Side-chain replacements in a minibinder against a WxcM-like protein

Our target was a WxcM-like protein from Arcicella.

Target sequence: MAKLIILPQFIDERGELTVVENLFPHNYKSVCFIKNADGFVRERESKKKSHQALICINGSVDVSVKLNGKIQTYTLSSSNQCLLLKPEEWNILDNFKNNAILLVASNENYAIGDL

Starting binder: MAIPIDDDFLVAFVPKDLSPEEKRRAAEEALEEARRRGLRGPIIFFLVANAEDARRLMEELRRQ

The two are predicted to dock like this:
């Protein structure tokens, strides 16, 4: 089942720094972005063997996750929120708002069609 | 080393086996780089397996 975690974040007059470490049992093989998806963007993905970590920067995005018939929806609205997706969890990205950028880190190399 | 994204935020990749002092220095360097570029968004600081992974991920991200 997907897990929402809060990442360590350090904030001062220079800015904010969010630390991403050891989120799943494998090394990161890819990091990519989904951006310019203003308004309503729906994506359906089938992830057969990959763990993914999703972090929303600027604005917000809704992520609906389904596994074994159970559906849960998460709203990512801060850069210290990270949604961990298990292998084979189906997910839909929806409701990108306020120029949201979704960072996707994975233990597998991505292909454009996989996002 | 760090990569600005969308002229707003910075992504840095740092080997996780560095000492705490080395990691702190890398974080300070990333903050200073963001300030120098005038970036107002957050810094996303990835602790990755090793220096080769850090370099590879940085190159892949630059192509995006």
């Amino acid at each position: 089942m997907a897990k929402l975690i809060i990442l360590p974040q350090f904030i001062d007059e220079r800015g904010e720094l969010t630390v991403v470490e050891n989120l799943f049992p494998h090394n990161y093989k890819s990091v990519c972005f989904i951006k310019n998806a203003d308004g309503f963007v729906r994506e359906r993905e089938s992830k057969k063997k990959s763990h993914q970590a999703l972090i929303c920067i600027n604005g917000s995005v809704d992520v609906s996750v389904k596994l074994n018939g159970k559906i849960q929806t998460y709203t990512l609205s801060s850069s210290n929120q990270c949604l961990l997706l298990k292998p084979e969890e189906w997910n839909i990205l929806d409701n990108f708002k306020n120029n949201a950028i979704l960072l996707v880190a994975s233990n597998e190399n991505y292909a454009i069609g996989d996002l | 080393m760090a990569i600005p994204i969308d002229d707003d935020f910075l992504v840095a990749f740092v080997p996780k086996d560095l000492s705490p002092e080395e990691k702190r220095r890398a974080a300070e360097e990333a903050l200073e780089e963001a300030r120098r570029r005038g970036l107002r968004g957050p810094i996303i600081f990835f602790l990755v397996a090793n220096a080769e992974d850090a370099r590879r991920l940085m190159e892949e991200l630059r192509r995006q």

Every structure and every effect on binding here was computed, not measured.

We began with the binder mutant Glu60→Met/Leu61→Asp, in the second helix. Glu60 had only grazed target Lys29 and Ser30, while Leu61 had rested against target Val31 and Phe33. The predicted verdict on binding was strongly unfavorable, and we kept the starting design. The mutant could not be placed reliably on the target, so it had no contacts to interpret. Putting a charged aspartate against a hydrophobic patch was a plausible cause, although the two replacements could not be separated.

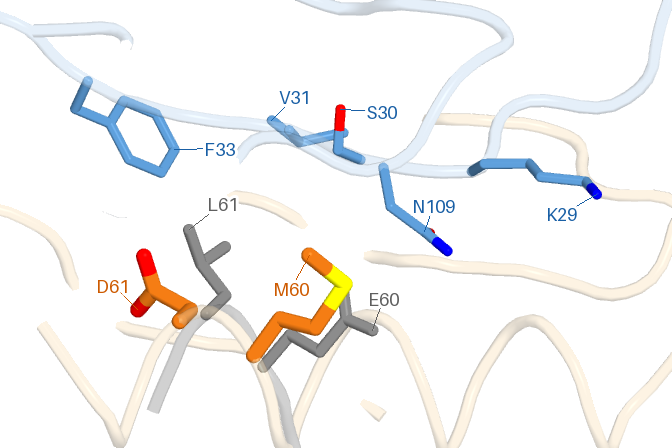
Glu60→Met/Leu61→Asp near target Lys29, Ser30, Val31 and Phe33, with old side chains in gray, new ones in orange and target residues in blue. These views use one predicted model apiece and draw its polar contacts as dashes; the discussion ignores those that don't recur across predictions.

Next came Leu31→Phe, in the binder's first helix, where the leucine had touched only target Arg14. This mutant gave a predicted gain in affinity and became the running best. The phenylalanine lay along target Arg14, Gly15, Glu16 and Leu17, though binder Ile44 lost touch with target Leu103. A broad, flat ring probably covered this loop and the start of the adjoining strand better than leucine could.

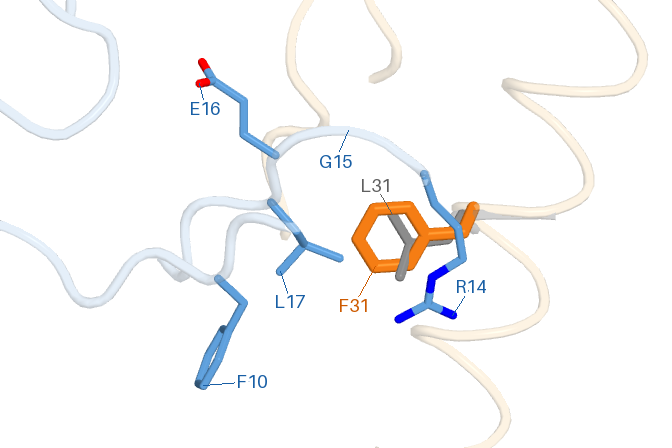
Leu31→Phe beside target Phe10 and the stretch from Arg14 to Leu17.

We then tried Glu60→Leu alone. In the running best, the glutamate had leaned on target Ser30. In terms of predicted binding, this was neither a gain nor a loss, and we set it aside. Leucine merely brushed target Lys29 and Ser30, so extra hydrophobicity seemed to offer little here. Its being tolerated also cast more suspicion on Asp61 in the first mutant.

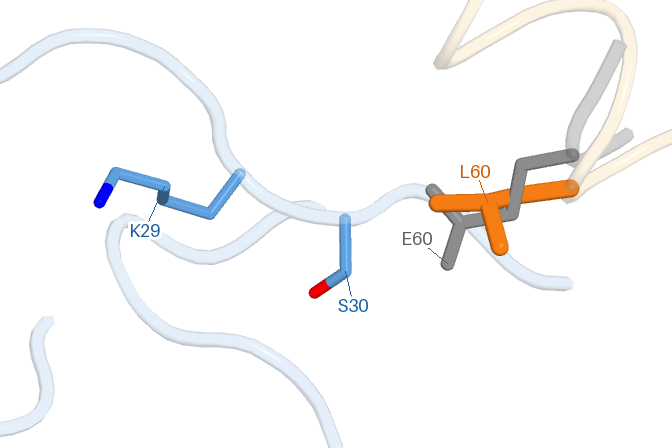
Glu60→Leu beside target Lys29 and Ser30.

Leu47→Phe changed the binder's third strand, which paired with a target strand. The leucine had touched target Val19 and Glu21 and made a backbone hydrogen bond with Val20. The replacement was predicted to weaken affinity and was dropped. Phenylalanine retained all those contacts, so they did not explain the loss. Perhaps a rigid ring fitted less comfortably there.

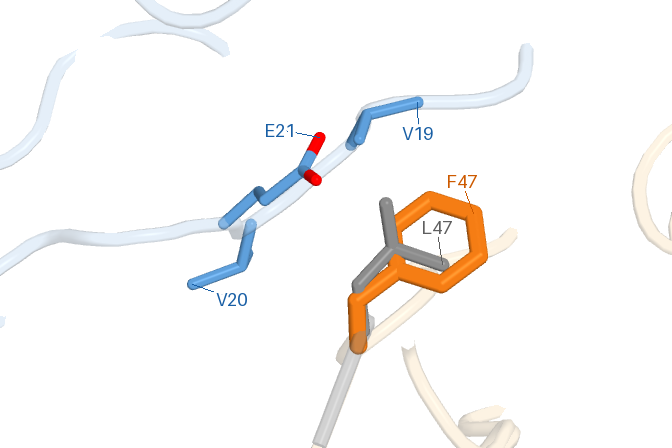
Leu47→Phe beside target Val19, Val20 and Glu21.

One residue earlier on that strand, we made Phe46→Tyr. The phenylalanine had nestled among target Val20, Tyr28, Val31, Leu103 and Ala105. With this replacement, binding was expected to be far poorer, and Phe46 stayed. No dependable bound arrangement emerged. Tyrosine adds only a hydroxyl, but in a snug hydrophobic pocket that group would need both room and a hydrogen-bonding partner, and it may have found neither.

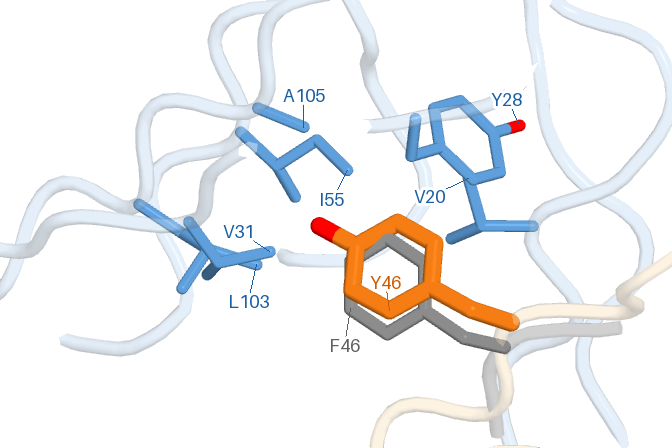
Phe46→Tyr among target Val20, Tyr28, Val31, Ile55, Leu103 and Ala105.

Phe45→Tyr applied the same chemistry next door. Phe45 had contacted target Leu17, with its backbone hydrogen-bonded to Thr18 and Val20. This mutant was predicted to be neutral for binding and was not adopted. Tyrosine kept those interactions and reached target Val19, which binder Leu47 stopped touching. Neighboring side chains on a strand point opposite ways, and this face presumably had more room for a hydroxyl.

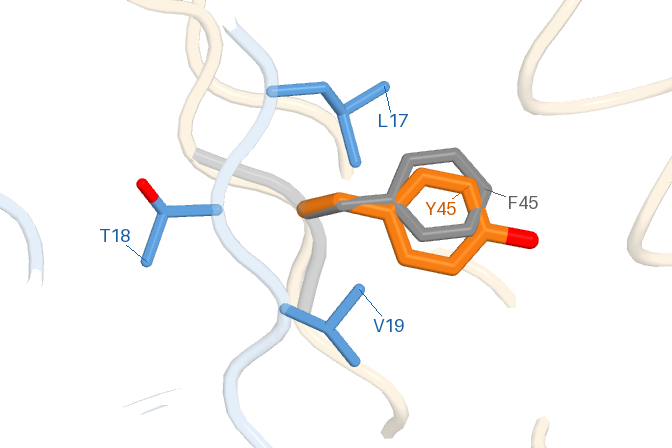
Phe45→Tyr beside target Leu17, Thr18 and Val19.

Back in the binder's first helix, we made Ala34→Lys, at a position that had had no consistent contact with the target. The computed verdict was favorable, and the mutant became the running best. Lysine only skimmed target Arg14 and Gly15, while binder Pro42 lost its contact with target Glu16. Such light contact did not readily account for the gain, although a long, flexible side chain might have helped by reaching toward the loop's backbone.

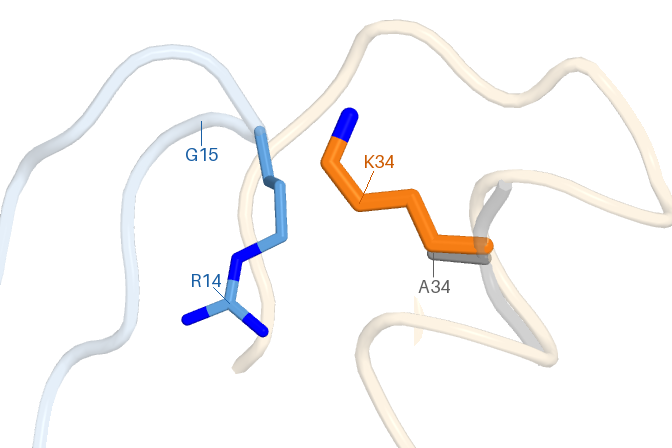
Ala34→Lys near target Arg14 and Gly15.

The next mutant was Phe45→Met/Glu60→Gln. Binder Phe45 had still been lying against target Leu17, and Glu60 now had no lasting partner on the target. The pair brought a predicted affinity gain, and both were carried forward. Methionine preserved the Leu17 contact and the strand pairing. Glutamine touched target Ser30 and hydrogen-bonded to the backbone of Lys29 and Val31. Its amide can donate hydrogen bonds, as neither glutamate nor leucine normally can, which offered an attractive explanation. Neither replacement was tested alone, however, so the credit belonged to the pair.

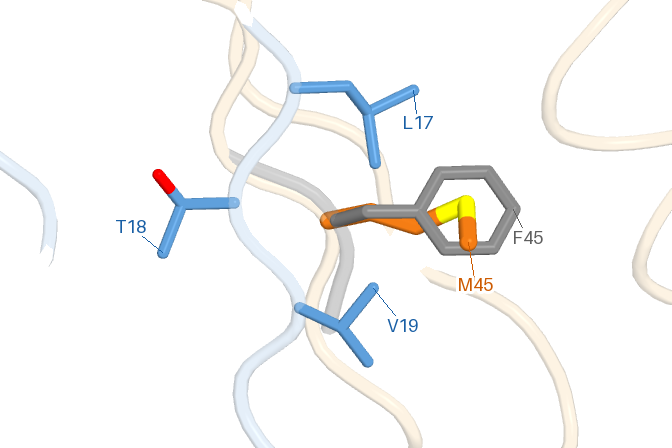
Phe45→Met beside target Leu17, Thr18 and Val19.

Ala27→Ile/Ala30→Ser changed two alanines in the binder's first helix, both of which had been at the fringe of target Leu17. Predicted binding was level with the running best, so we kept neither. Isoleucine settled against target Phe10 and Leu17, while serine remained marginal. The added contact may have been worth little, or serine, which favors a helix less than alanine does, may have canceled a benefit.

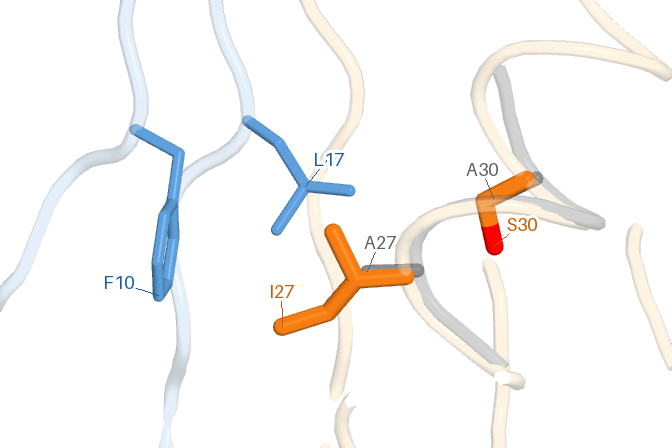
Ala27→Ile/Ala30→Ser near target Phe10 and Leu17.

Then came Ile5→Tyr/Phe31→Trp. Ile5, on the binder's first strand, had touched target Phe33, and Phe31 had covered target Arg14 through Leu17. The prediction left affinity essentially as it was, and the running best stood. Tryptophan covered the same stretch as phenylalanine, whereas tyrosine gave up Phe33 and only just reached target Lys35. Position 31 appeared to accept a larger ring, though opposing effects of the two replacements could not be excluded.

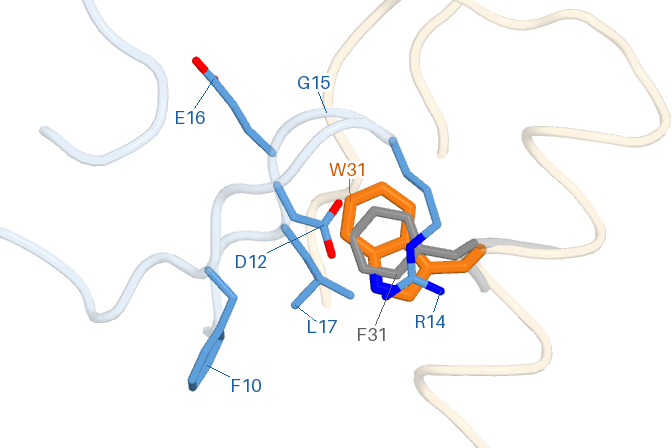
Phe31→Trp beside target Phe10, Asp12 and Arg14 through Leu17.

In Ala27→Trp/Arg56→Met, the alanine had been just within reach of target Leu17, and the arginine, in the binder's second helix, had hydrogen-bonded to the backbone of target Lys29. Binding was expected to be poorer, and we discarded the pair. Tryptophan contacted target Phe10 and Leu17, as isoleucine had. Methionine stayed against Lys29 but could not supply the hydrogen bond. That missing bond, the bulk of tryptophan, or both could have been responsible.

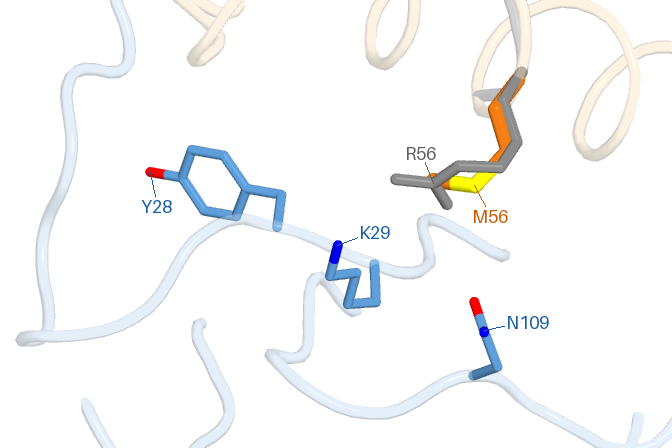
Arg56→Met near target Tyr28, Lys29 and Asn109.

Asn50→Ser altered a binder loop residue that had made no regular contact with the target. It was predicted to be neutral for binding and was not retained. Serine likewise stayed clear of the target, so an exchange of small polar side chains probably had little to act on.

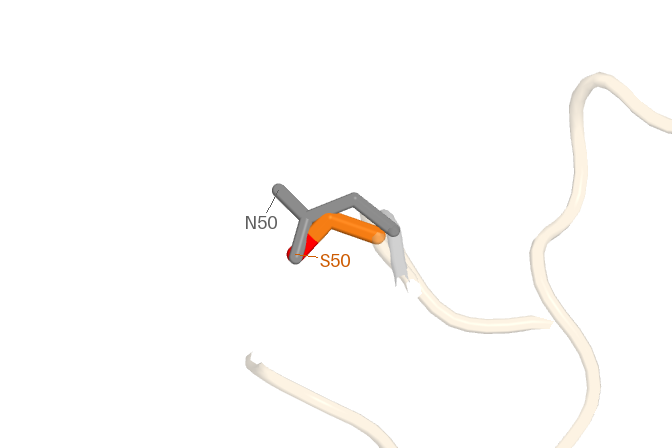
Asn50→Ser, with no target residue close enough to be drawn.

With Phe31→Gly, we removed the binder ring that had spanned target Arg14 through Leu17. The modelled verdict was strongly unfavorable, and Phe31 remained. Glycine scarcely reached Arg14. Binder Glu28 also lost its salt bridge to that arginine, and binder Met45 lost its contact with target Leu17. The ring thus seemed to support its neighbors as well as cover the target, and glycine may also have loosened the helix.

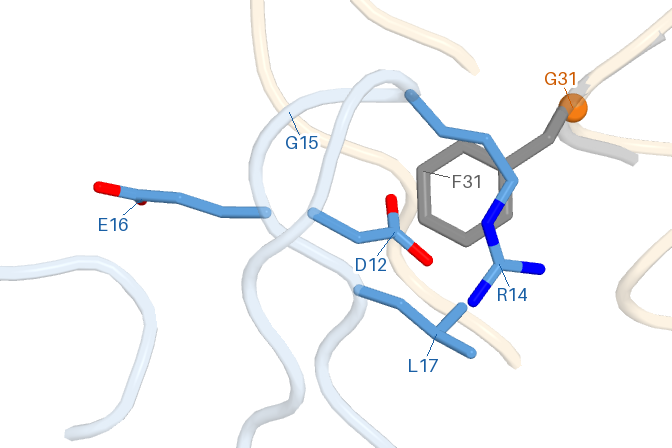
Phe31→Gly beside target Asp12 and Arg14 through Leu17.

Leu47→Glu put a charge where the binder's leucine had touched target Val19 and Glu21. The result was predicted parity in affinity, and we stayed with leucine. Glutamate kept both contacts and the backbone bond to target Val20, despite lying near the like charge of Glu21. The site may have been exposed enough for water to soften the repulsion. Set beside the phenylalanine result, this suggested that shape mattered more here than hydrophobicity.

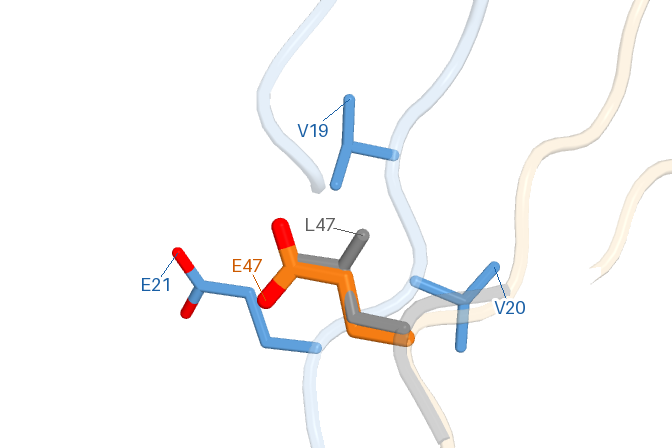
Leu47→Glu beside target Val19, Val20 and Glu21.

Phe46→Leu/Leu47→Tyr changed adjacent residues of the binder's pairing strand. Phe46 had filled the pocket lined by target Val20, Tyr28, Val31, Leu103 and Ala105, and Leu47 had lain against target Val19 and Glu21. In predicted binding this was a step backward, and the running best was unchanged. Leu46 retained only Val20, while Tyr47 kept the old contacts at its position. An underfilled pocket was a likely cost, but a ring at 47 had already been unfavorable alone, so both may have contributed.

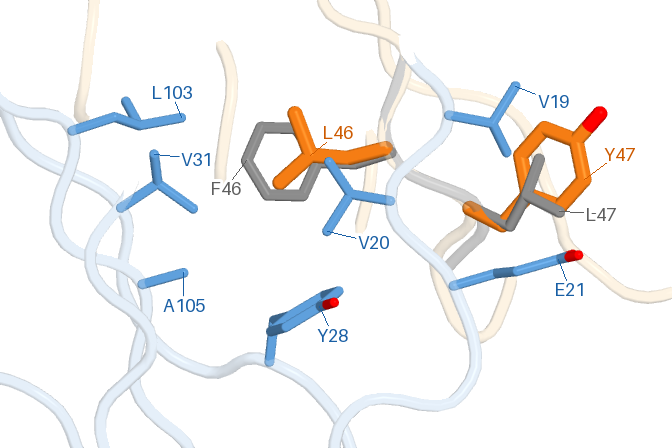
Phe46→Leu/Leu47→Tyr among target Val19, Val20, Glu21, Tyr28, Val31, Leu103 and Ala105.

We also tried Ala27→Ile/Leu39→Val. Binder Ala27 had lightly touched target Leu17, and Leu39, in a loop, had had no persistent target contact. The pair was predicted to improve affinity and became the running best. Isoleucine again met target Phe10 and Leu17, valine stayed off the interface, and binder Asp8 gained a salt bridge with target Lys35. Better hydrophobic coverage was a reasonable explanation, but the same isoleucine had given no gain alongside Ser30. Either that serine had masked a benefit or Val39 helped indirectly, and these mutants could not tell us which.

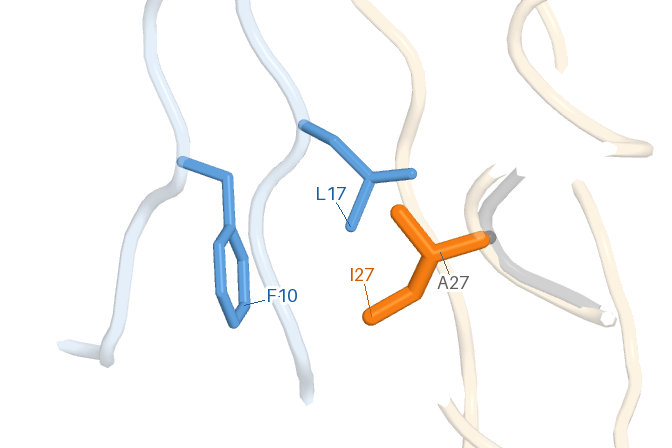
Ala27→Ile beside target Phe10 and Leu17.

Pro42→Phe changed the loop leading into the binder's third strand, where proline had sat against target Glu16 and Ile57. Predicted binding was far poorer, and we kept the proline. Phenylalanine held both contacts and added target Thr18 and Ser79, but the new Asp8 salt bridge disappeared, as did the contact between binder Ile27 and target Phe10. Touching more residues was evidently not enough. The compact, rigid proline probably set up the strand's approach, which a bulky ring disturbed.

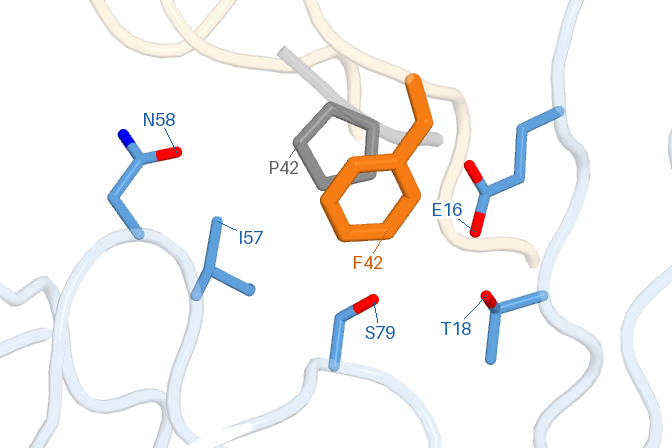
Pro42→Phe among target Glu16, Thr18, Ile57, Asn58 and Ser79.

The best design overall therefore carried Ala27→Ile/Leu31→Phe/Ala34→Lys/Leu39→Val/Phe45→Met/Glu60→Gln. It was predicted to bind far better than the starting design, with a confidently modelled interface.

Final binder: MAIPIDDDFLVAFVPKDLSPEEKRRAIEEAFEEKRRRGVRGPIIMFLVANAEDARRLMEQLRRQ

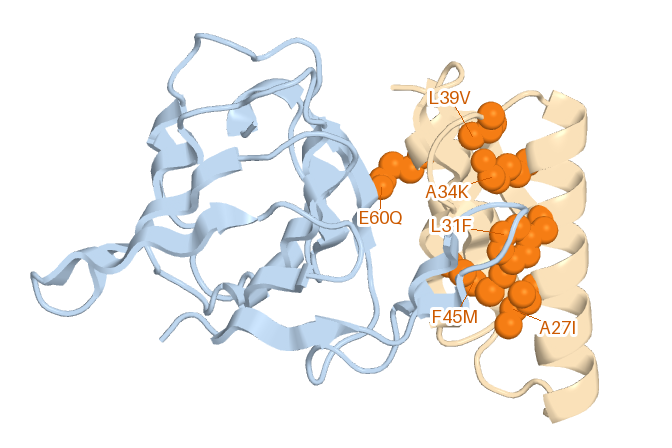
The whole final complex, with the target in pale blue, the binder in pale orange and the side chains that differ from the start as orange spheres.

So what did this target want? The predictions favored a binder strand whose residues 43, 45 and 47 paired with the backbone of target Glu16, Thr18 and Val20. They favored proline leading into it at 42, and phenylalanine at 46 in the hydrophobic pocket. Binder Phe9 and Ile44 covered target Ile57 and Leu103, though neither was varied. Position 45 accepted methionine or an aromatic ring, and 47 did best with a non-aromatic side chain.

On the binder's first helix, the predictions favored an aromatic ring at 31 over target Arg14 through Leu17, lysine at 34 and, less certainly, isoleucine at 27 against target Phe10 and Leu17. On the second, they favored hydrogen-bond donors at 56 and 60 facing the backbone of target Lys29 and Val31, with leucine at 61 against target Phe33, although that evidence came from paired replacements. The clearest things to avoid were a hydroxyl on the ring at 46, glycine at 31, and phenylalanine at 42, followed by a ring at 47 and, probably, a smaller side chain at 46 or a charge at 61.